Mutating an antibody Fv against a bacterial NIL domain-containing protein

Target, a bacterial NIL domain-containing protein: MKRVPARAGRARRGAVTRAKFYLTYPKALVKEPLIYQMSKKFDLGFNVRSASVSEEIGIIALELDGVQDEIDAAVAWFREHGVTVEPIEKNIIE

Starting Fv (heavy chain H: and light chain L:, each numbered sequentially; target residues take no prefix): VH: EVQLVQSGAEVKKPGSSVKVSCKASGYNFIYSFMHWVRQAPGQGLEWIGEILPLTDRTKYNQKFKDRATLTVDKSTSTAYMELSSLRSEDTAVYYCARSPLFDLDDRLDVWGQGTLVTVSS VL: DIQMTQSPSSVSASVGDRVTITCKASQSIYNNLAWYQQKPGKSPKLLIYKAGTLQSGVPSRFSDSGSGTDFTLTISSLQPEDFATYFCQQSESTPYTFGGGTKVEIK

The predicted pose of the binder on its target:
């Protein structure tokens, strides 16, 4: 597992939080380097906690570290490309 | 029609600042990066930085980090680039250009018409 | 910073000629390369992105090849509207950087 810390720009906006997700990739996306592409677009640290990838389906447990707005944008980005994103431990308290 | 329309040419003295505007239309402003690129006369293109209006997150070319400020006004779909402590070598055409957030790549698919900034003593 | 070295700096060509422009990155950029066309007094126009994908509305006479560090733009049959300056650009890492440009002139 590898964590990439968020890189500072001019200044951080808001507190850095940590969120965990299951990503489910359909067959069409299994070969696309989506996590790498996401990491280029958003100022987030990430850690792949586990991955189960076949020719038909990919299931990845992904941890994201960063400002909540950046996390939300990355989740929206994954969903726009057809990835199912299921939060882990999100909103249990609320 | 996707368009980026920039403010008019500026003539500035060394040591002053300039603020160039870029008004976007024809797309959802917050779901694209706005980039700023400059071109000195007879020279190539130089990337200044980017801003994502959705989150206000900026990245700067380190060369400009202490002098450039990128901002947006979401209510008017307008991006701004401010460059301070101007020098004669800052004389250039300044472009805004967008890159859609939801593309798998970082292409600059629409460019503004350019804003000439002339810095002279 | 990733340096982009573009050659030649200029080429004189006639309508109908095949024109080839090369771009070399100082380190691997995988397929994160774009090509732009710029006419005098105008802003750049995107031609090709992701090292091989033609932007919508761009004629099929434009193509590119390469990956990693070495890339080539080809205009298969030069047309009068193709006389312009061409730039490559990497988007692998910030700061994004451009080649120095290749001016295609009428012979």
């Amino acid at each position: 597992m590898k964590r990439v810390p968020a890189r500072a720009g001019r200044a951080r906006r808001g507190a850095v939080t940590r969120a965990k997700f299951y990503l489910t990739y359909p067959k069409a996306l299994v070969k696309e380097p989506l996590i790498y592409q996401m990491s280029k677009k958003f100022d987030l640290g990430f850690n792949v906690r586990s991955a189960s990838v076949s020719e038909e389906i990919g299931i990845i447990a992904l941890e994201l570290d960063g400002v909540q707005d950046e996390i939300d944008a990355a989740v929206a980005w994954f969903r726009e490309h057809g990835v199912t994103v299921e939060p882990i431990e999100k909103n249990i308290i609320e | 029609e996707v368009q980026l329309v920039q403010s008019g040419a500026e003539v500035k003295k060394p040591g002053s600042s300039v603020k160039v505007s870029c008004k976007a239309s024809g797309y959802n402003f917050i779901y694209s990066f706005m980039h700023w690129v400059r071109q000195a006369p007879g020279q190539g293109l130089e990337w200044i930085g980017e801003i994502l209006p959705l989150t206000d997150r900026t990245k700067y070319n380190q060369k400009f980090k202490d002098r450039a400020t990128l901002t947006v006004d979401k209510s008017t779909s307008t991006a701004y680039m401010e460059l301070s402590s101007l020098r004669s070598e800052d004389t250039a055409v300044y472009y805004c250009a967008r890159s859609p957030l939801f593309d798998l790549d970082d292409r600059l698919d629409v460019w503004g018409q350019g804003t000439l900034v002339t810095v002279s003593s | 910073d990733i340096q982009m070295t573009q050659s030649p700096s200029s080429v004189s060509a006639s309508v109908g000629d095949r024109v080839t422009i090369t771009c070399k990155a100082s380190q691997s950029i995988y397929n994160n390369l774009a090509w732009y066309q710029q006419k005098p007094g105008k802003s750049p126009k995107l031609l090709i992105y992701k090292a091989g994908t033609l932007q919508s509305g761009v004629p099929s006479r434009f193509s590119d090849s390469g990956s990693g560090t070495d890339f080539t733009l080809t205009i298969s049959s030069l047309q009068p509207e193709d006389f312009a300056t061409y730039f490559c650009q990497q988007s692998e890492s910030t700061p994004y950087t451009f080649g120095g440009g290749t001016k295609v002139e009428i012979k």

All structures and binding effects here are predicted by computation, and none is measured.

Step 1. Problem: H:Leu104, in CDR-H3, rests against the target's helical residues Gln37, Trp77 and His81. What does H:Leu104 to Ile do? Solution: The modelled interaction is essentially unchanged, so the starting design stays. Ile keeps Gln37 and His81 and trades Trp77 for Leu34, which suggests that this patch accepts either aliphatic shape.

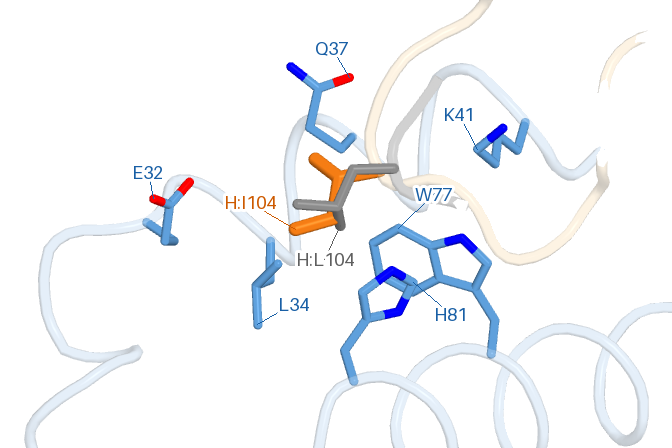
H:Leu104 to Ile near Leu34, Gln37, Trp77 and His81, with the old side chain gray, the new one orange and target residues blue. In every panel, a dashed line is a polar contact in that particular model; the text counts only contacts that most of the models share.

Step 2. Problem: H:Arg57, in CDR-H2, forms a salt bridge with Glu70, lies against Asp43 and hydrogen-bonds to the Lys41 backbone. How does H:Arg57 to Asp fare? Solution: The modelled interaction gets weaker, and the mutation is dropped. No reliable pose emerges, but Asp would put negative charge beside acidic residues, probably turning attraction into repulsion.

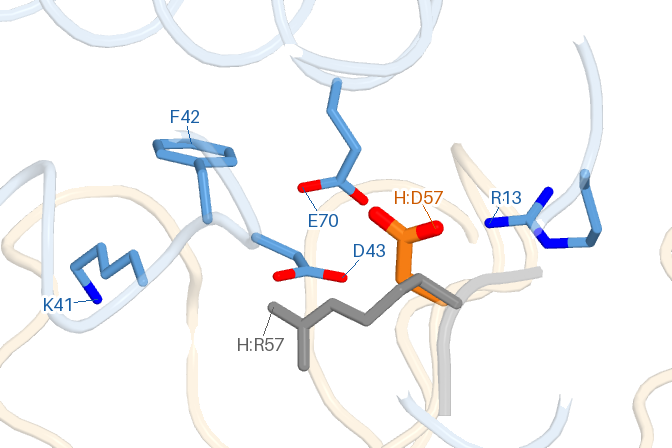
H:Arg57 to Asp, overlaid on the earlier pose near Lys41, Asp43 and Glu70.

Step 3. Problem: H:Leu54, in CDR-H2, touches Ala73. What follows from H:Leu54 to Ile? Solution: Predicted binding weakens, so Leu remains. The variant's placement is uncertain; branching nearer the backbone may fit poorly against this helix.

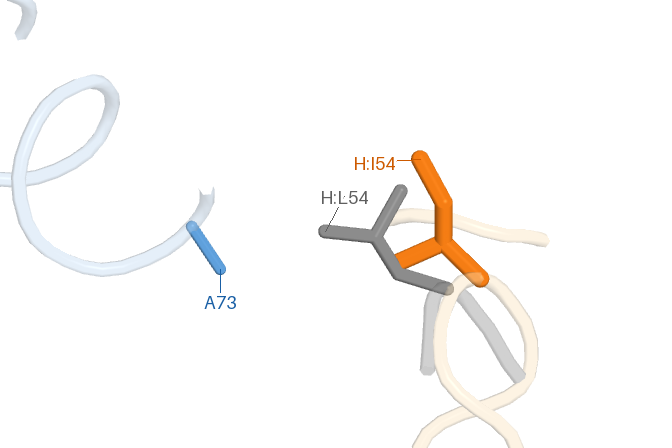
H:Leu54 to Ile, overlaid on the earlier pose beside Ala73.

Step 4. Problem: What happens with H:Arg57 to Tyr, H:Leu101 to Phe and L:Glu92 to Leu together? The arginine pairs with Glu70. H:Leu101, in CDR-H3, contacts Phe42 and makes backbone hydrogen bonds to Lys41 and Trp77. L:Glu92, in CDR-L3, hydrogen-bonds to Tyr36 and pairs with Lys40. Solution: The modelled interaction is weaker, and none is kept. Lost charge pairing or crowding by Phe could be responsible, but there is no dependable structure to consult.

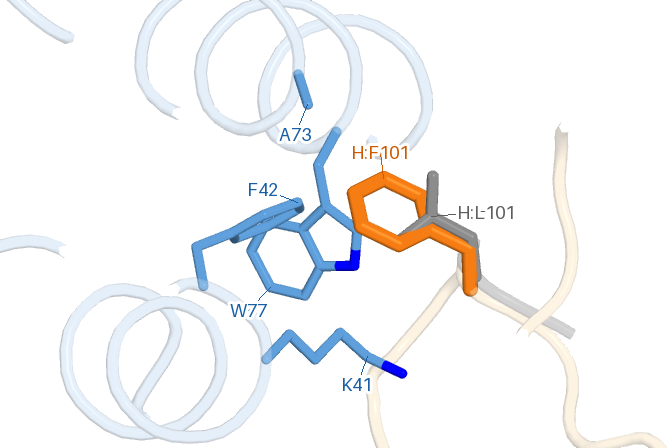
H:Leu101 to Phe, overlaid on the earlier pose near Lys41, Phe42 and Trp77.

Step 5. Problem: H:Arg107, in CDR-H3, has no lasting target contact, while L:Glu92 engages Tyr36 and Lys40. What comes of H:Arg107 to Tyr with L:Glu92 to Asp? Solution: The pair weakens the modelled interaction and is discarded. The new contacts are unresolved. Asp may reach less well, or Tyr may disturb the heavy-chain loop.

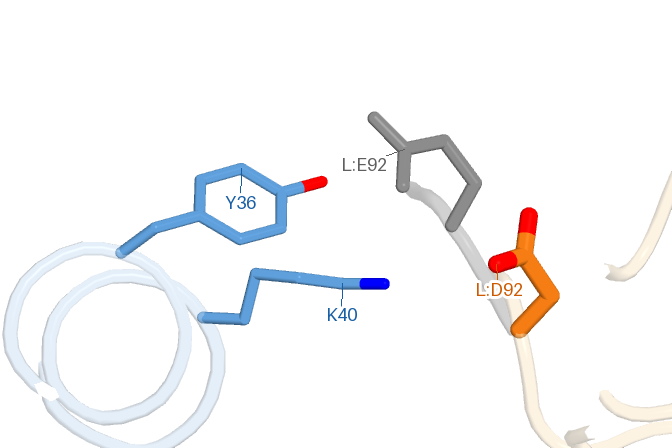
L:Glu92 to Asp beside Tyr36 and Lys40.

Step 6. Problem: H:Leu101 to Gly removes the side chain touching Phe42, and L:Glu92 to Leu removes the charge facing Lys40. What is the effect? Solution: Computed binding is weaker, so both are set aside. The pose is doubtful, though Gly plausibly leaves a gap and loosens the loop.

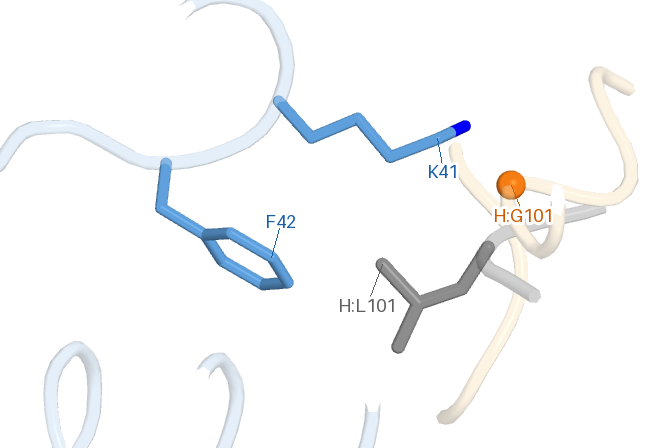
H:Leu101 to Gly, overlaid on the earlier pose near Lys41 and Phe42.

Step 7. Problem: H:Arg57 forms a salt bridge with Glu70, as H:Asp106 in CDR-H3 does with Lys41. How does H:Arg57 to Asp fare alongside H:Asp106 to Gln? Solution: The modelled interaction weakens, and neither is retained. No clear pose results. H:Asp57 was unfavorable alone, so this says little about the glutamine.

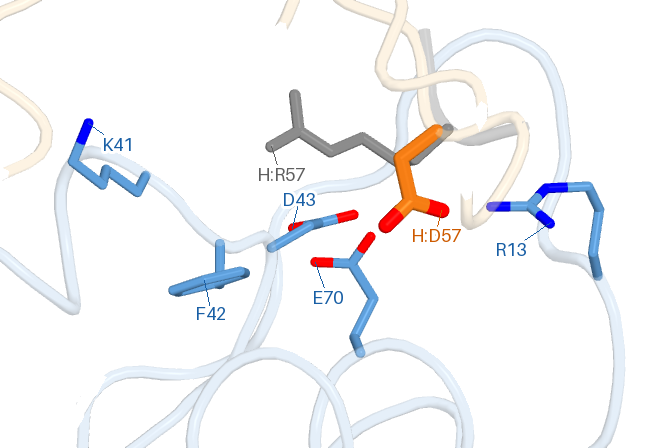
H:Arg57 to Asp, overlaid on the earlier pose near Asp43 and Glu70.

Step 8. Problem: H:Arg57 faces Glu70, its neighbor H:Thr58 makes no consistent contact, and H:Leu101 meets Phe42. What do H:Arg57 to Lys, H:Thr58 to Trp and H:Leu101 to Ile produce? Solution: They give a weaker modelled interaction and are dropped. The geometry is unsettled and no mutation is isolated. Lys keeps the charge but lacks arginine's broad hydrogen-bonding group, while Trp and Ile alter shape.

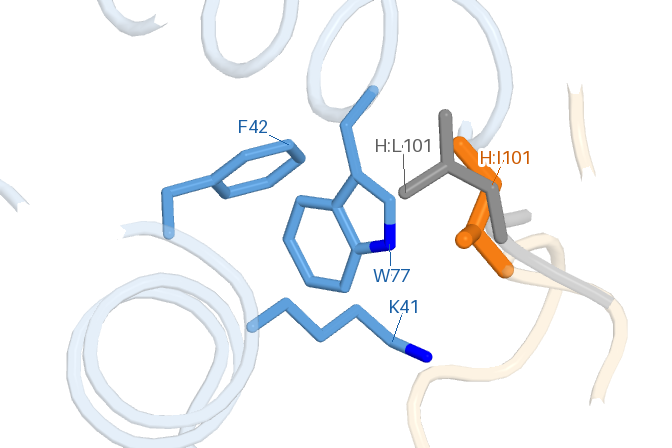
H:Leu101 to Ile, overlaid on the earlier pose near Phe42 and Trp77.

Step 9. Problem: H:Leu101 sits against Phe42, close to Trp77. What does H:Leu101 to Glu do alone? Solution: Predicted binding gets weaker, and Leu stays. The variant cannot be placed reliably, but a carboxylate probably suits these aromatic surroundings poorly, even with Lys41 nearby.

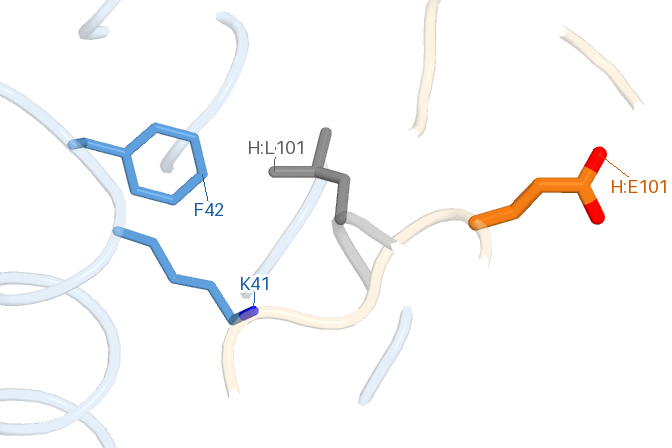
H:Leu101 to Glu, overlaid on the earlier pose near Lys41 and Phe42.

Step 10. Problem: H:Arg57 pairs with Glu70, while L:Asn32, in CDR-L1, and L:Glu92 both engage Lys40. What follows from H:Arg57 to Asp, L:Asn32 to Ser and L:Glu92 to Arg? Solution: The modelled interaction weakens, leaving the starting Fv as the best design so far. The new contacts are unknown, but each charge reversal would bring like charges together.

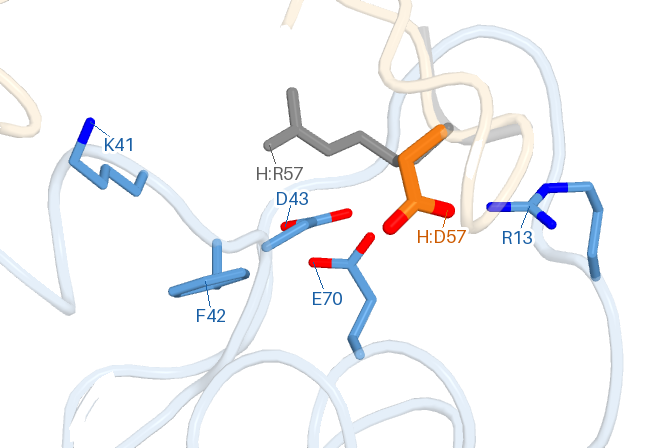
H:Arg57 to Asp, overlaid on the earlier pose beside Lys41, Asp43 and Glu70.

Step 11. Problem: H:Lys59, in CDR-H2, only grazes Lys40; H:Leu104 contacts Gln37, Trp77 and His81; and L:Ser91, in CDR-L3, hydrogen-bonds to Lys40 through its backbone. What do H:Lys59 to Arg, H:Leu104 to Ile and L:Ser91 to Asp do? Solution: The modelled interaction gets stronger, and all three are carried forward. H:Arg59 forms a salt bridge with Asp43 and hydrogen-bonds to the Lys40 backbone. H:Ile104 meets Leu34, Gln37 and His81, while L:Asp91 hardly reaches Lys40. Elsewhere, H:Arg57 gains a salt bridge with Asp43, and the H:Asp103 backbone bonds to Trp77. Since Ile alone made little difference, charge pairing around Asp43 is a plausible cause, though it is not isolated.

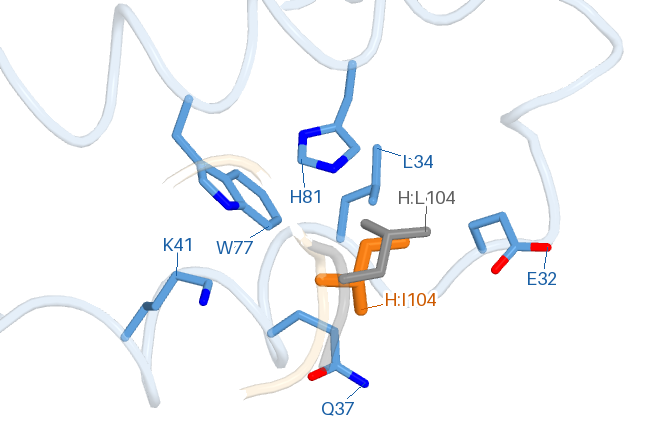
H:Leu104 to Ile among Leu34, Gln37, Trp77 and His81.

Step 12. Problem: H:Thr55, in CDR-H2, touches Asp69 and hydrogen-bonds to Glu70 and, through its backbone, Arg13. In CDR-H3, H:Phe102 lies on Ala76, Trp77 and Glu80 with a backbone bond to His81, and the H:Asp103 backbone bonds to Lys41 and Trp77. How do H:Thr55 to Arg, H:Phe102 to Tyr and H:Asp103 to Phe fare? Solution: Computed binding is weaker, and the set is discarded. With no trustworthy pose, one can only suspect that the larger side chains crowd the helix or distort CDR-H3.

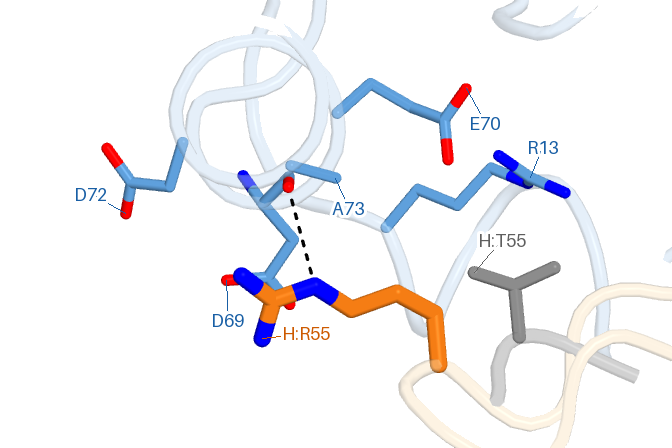
H:Thr55 to Arg near Arg13, Asp69 and Glu70.

Step 13. Problem: H:Thr55 contacts Arg13, Asp69 and Glu70. What does H:Thr55 to Ile do alone? Solution: It strengthens the modelled interaction and joins the best design so far. Ile gives up the hydrogen bonds but nestles against Asp69 and Glu70, and H:Arg59 gains a bond to the Lys41 backbone. Close packing seems to matter more here than a hydroxyl, since even acidic residues offer nonpolar carbon atoms.

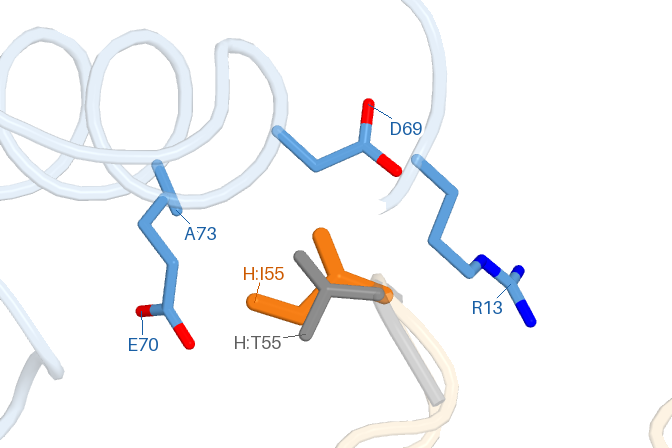
H:Thr55 to Ile near Asp69, Glu70 and Ala73.

Step 14. Problem: H:Ile55 now rests on Asp69 and Glu70. What comes of H:Ile55 to Phe? Solution: The modelled interaction becomes much weaker, so Ile stays. No convincing pose is found. Hydrophobicity alone appears insufficient, and the rigid ring is probably too large.

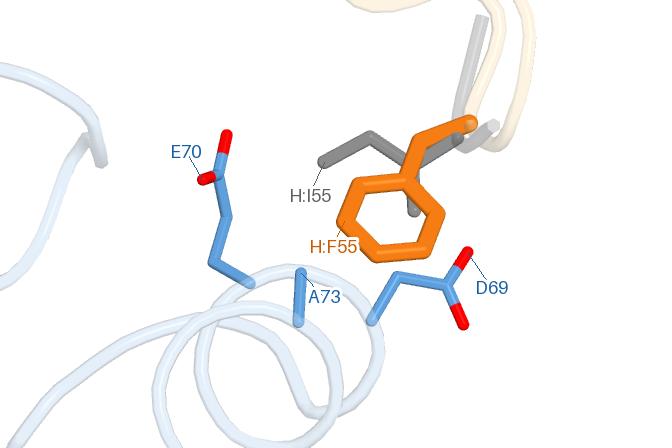
H:Ile55 to Phe, overlaid on the earlier pose near Asp69, Glu70 and Ala73.

Step 15. Problem: H:Asp106 forms a salt bridge with Lys41, and L:Glu92 pairs with Lys40 and hydrogen-bonds to Tyr36. What is the effect of H:Asp106 to Gln with L:Glu92 to Val? Solution: Predicted binding grows stronger, and both are kept. Gln only brushes Lys40 and Lys41, as Val does Tyr36 and Lys40. However, L:Asp91 now forms a salt bridge with Lys40 and L:Asn32 bonds to Tyr36, while H:Ile104 loses His81. Neighbors apparently take over the glutamate's role, and fewer acidic groups may need to shed water. Neither mutation can be credited alone.

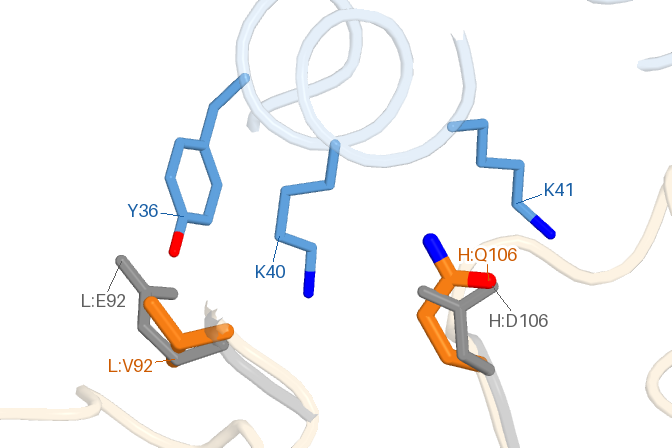
L:Glu92 to Val and H:Asp106 to Gln near Tyr36, Lys40 and Lys41, with the old binder overlaid on the new pose.

Step 16. Problem: H:Arg57 pairs with Asp43 and Glu70, H:Leu101 lies against Phe42 and Trp77, and the backbone of H:Asp105, in CDR-H3, bonds to Lys41. What do H:Arg57 to Lys, H:Leu101 to Gly and H:Asp105 to Glu produce? Solution: A far weaker modelled interaction results, and none is adopted. The contacts cannot be established. Losing leucine's packing would fit earlier steps, though the other mutations may contribute.

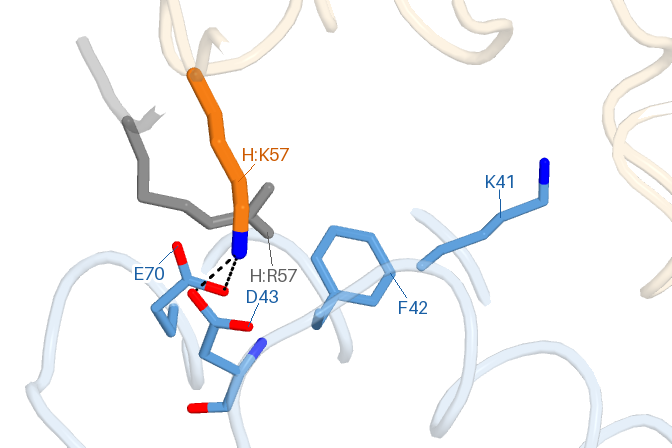
H:Arg57 to Lys near Lys41, Asp43 and Glu70.

Step 17. Problem: H:Leu101 to Val shortens the side chain touching Phe42 and Trp77 but keeps it hydrophobic. How does it fare? Solution: The modelled interaction weakens greatly, and Leu remains. The pose is uncertain, but Val probably falls short of the aromatic rings, or its branching disturbs the backbone bonds to Lys41 and Trp77.

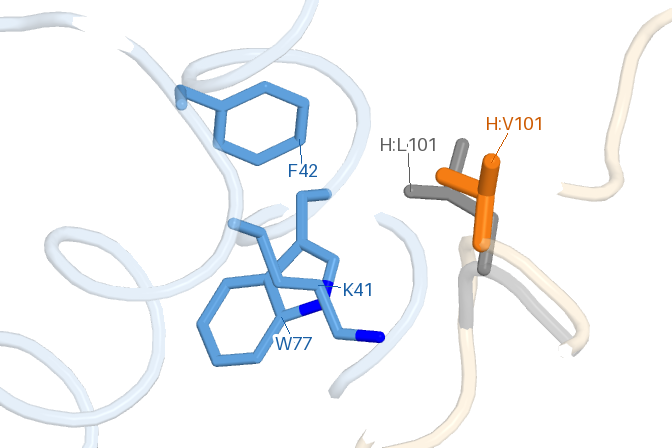
H:Leu101 to Val near Lys41, Phe42 and Trp77.

The best design overall comes from step 15, with a confidently predicted interface and a far stronger modelled interaction than the start. It carries H:Thr55 to Ile, H:Lys59 to Arg, H:Leu104 to Ile, H:Asp106 to Gln, L:Ser91 to Asp and L:Glu92 to Val.

Final sequence: VH: EVQLVQSGAEVKKPGSSVKVSCKASGYNFIYSFMHWVRQAPGQGLEWIGEILPLIDRTRYNQKFKDRATLTVDKSTSTAYMELSSLRSEDTAVYYCARSPLFDIDQRLDVWGQGTLVTVSS VL: DIQMTQSPSSVSASVGDRVTITCKASQSIYNNLAWYQQKPGKSPKLLIYKAGTLQSGVPSRFSDSGSGTDFTLTISSLQPEDFATYFCQQDVSTPYTFGGGTKVEIK

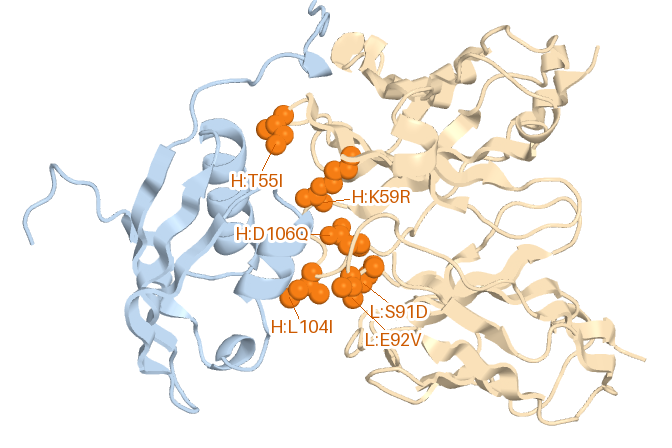
The final complex, with the target pale blue, the binder pale orange and mutated side chains as orange spheres.

Against this target, the predictions favor arginines at H:57 and H:59 facing the acidic patch of Asp43 and Glu70, with a medium-sized aliphatic residue at H:55 and Leu at H:54. They favor a hydrophobic cluster around Trp77, made of Leu at H:101, Phe at H:102 and Ile or Leu at H:104. The CDR-H3 backbone and H:Phe33 hold Lys41, while L:Asn32 and L:Asp91 hold Lys40; in that setting, neutral residues at H:106 and L:92 are favored as a pair. The predictions argue against an acid at H:57, Phe at H:55, Ile at H:54 and replacing H:Leu101, even with another hydrophobic residue such as Val.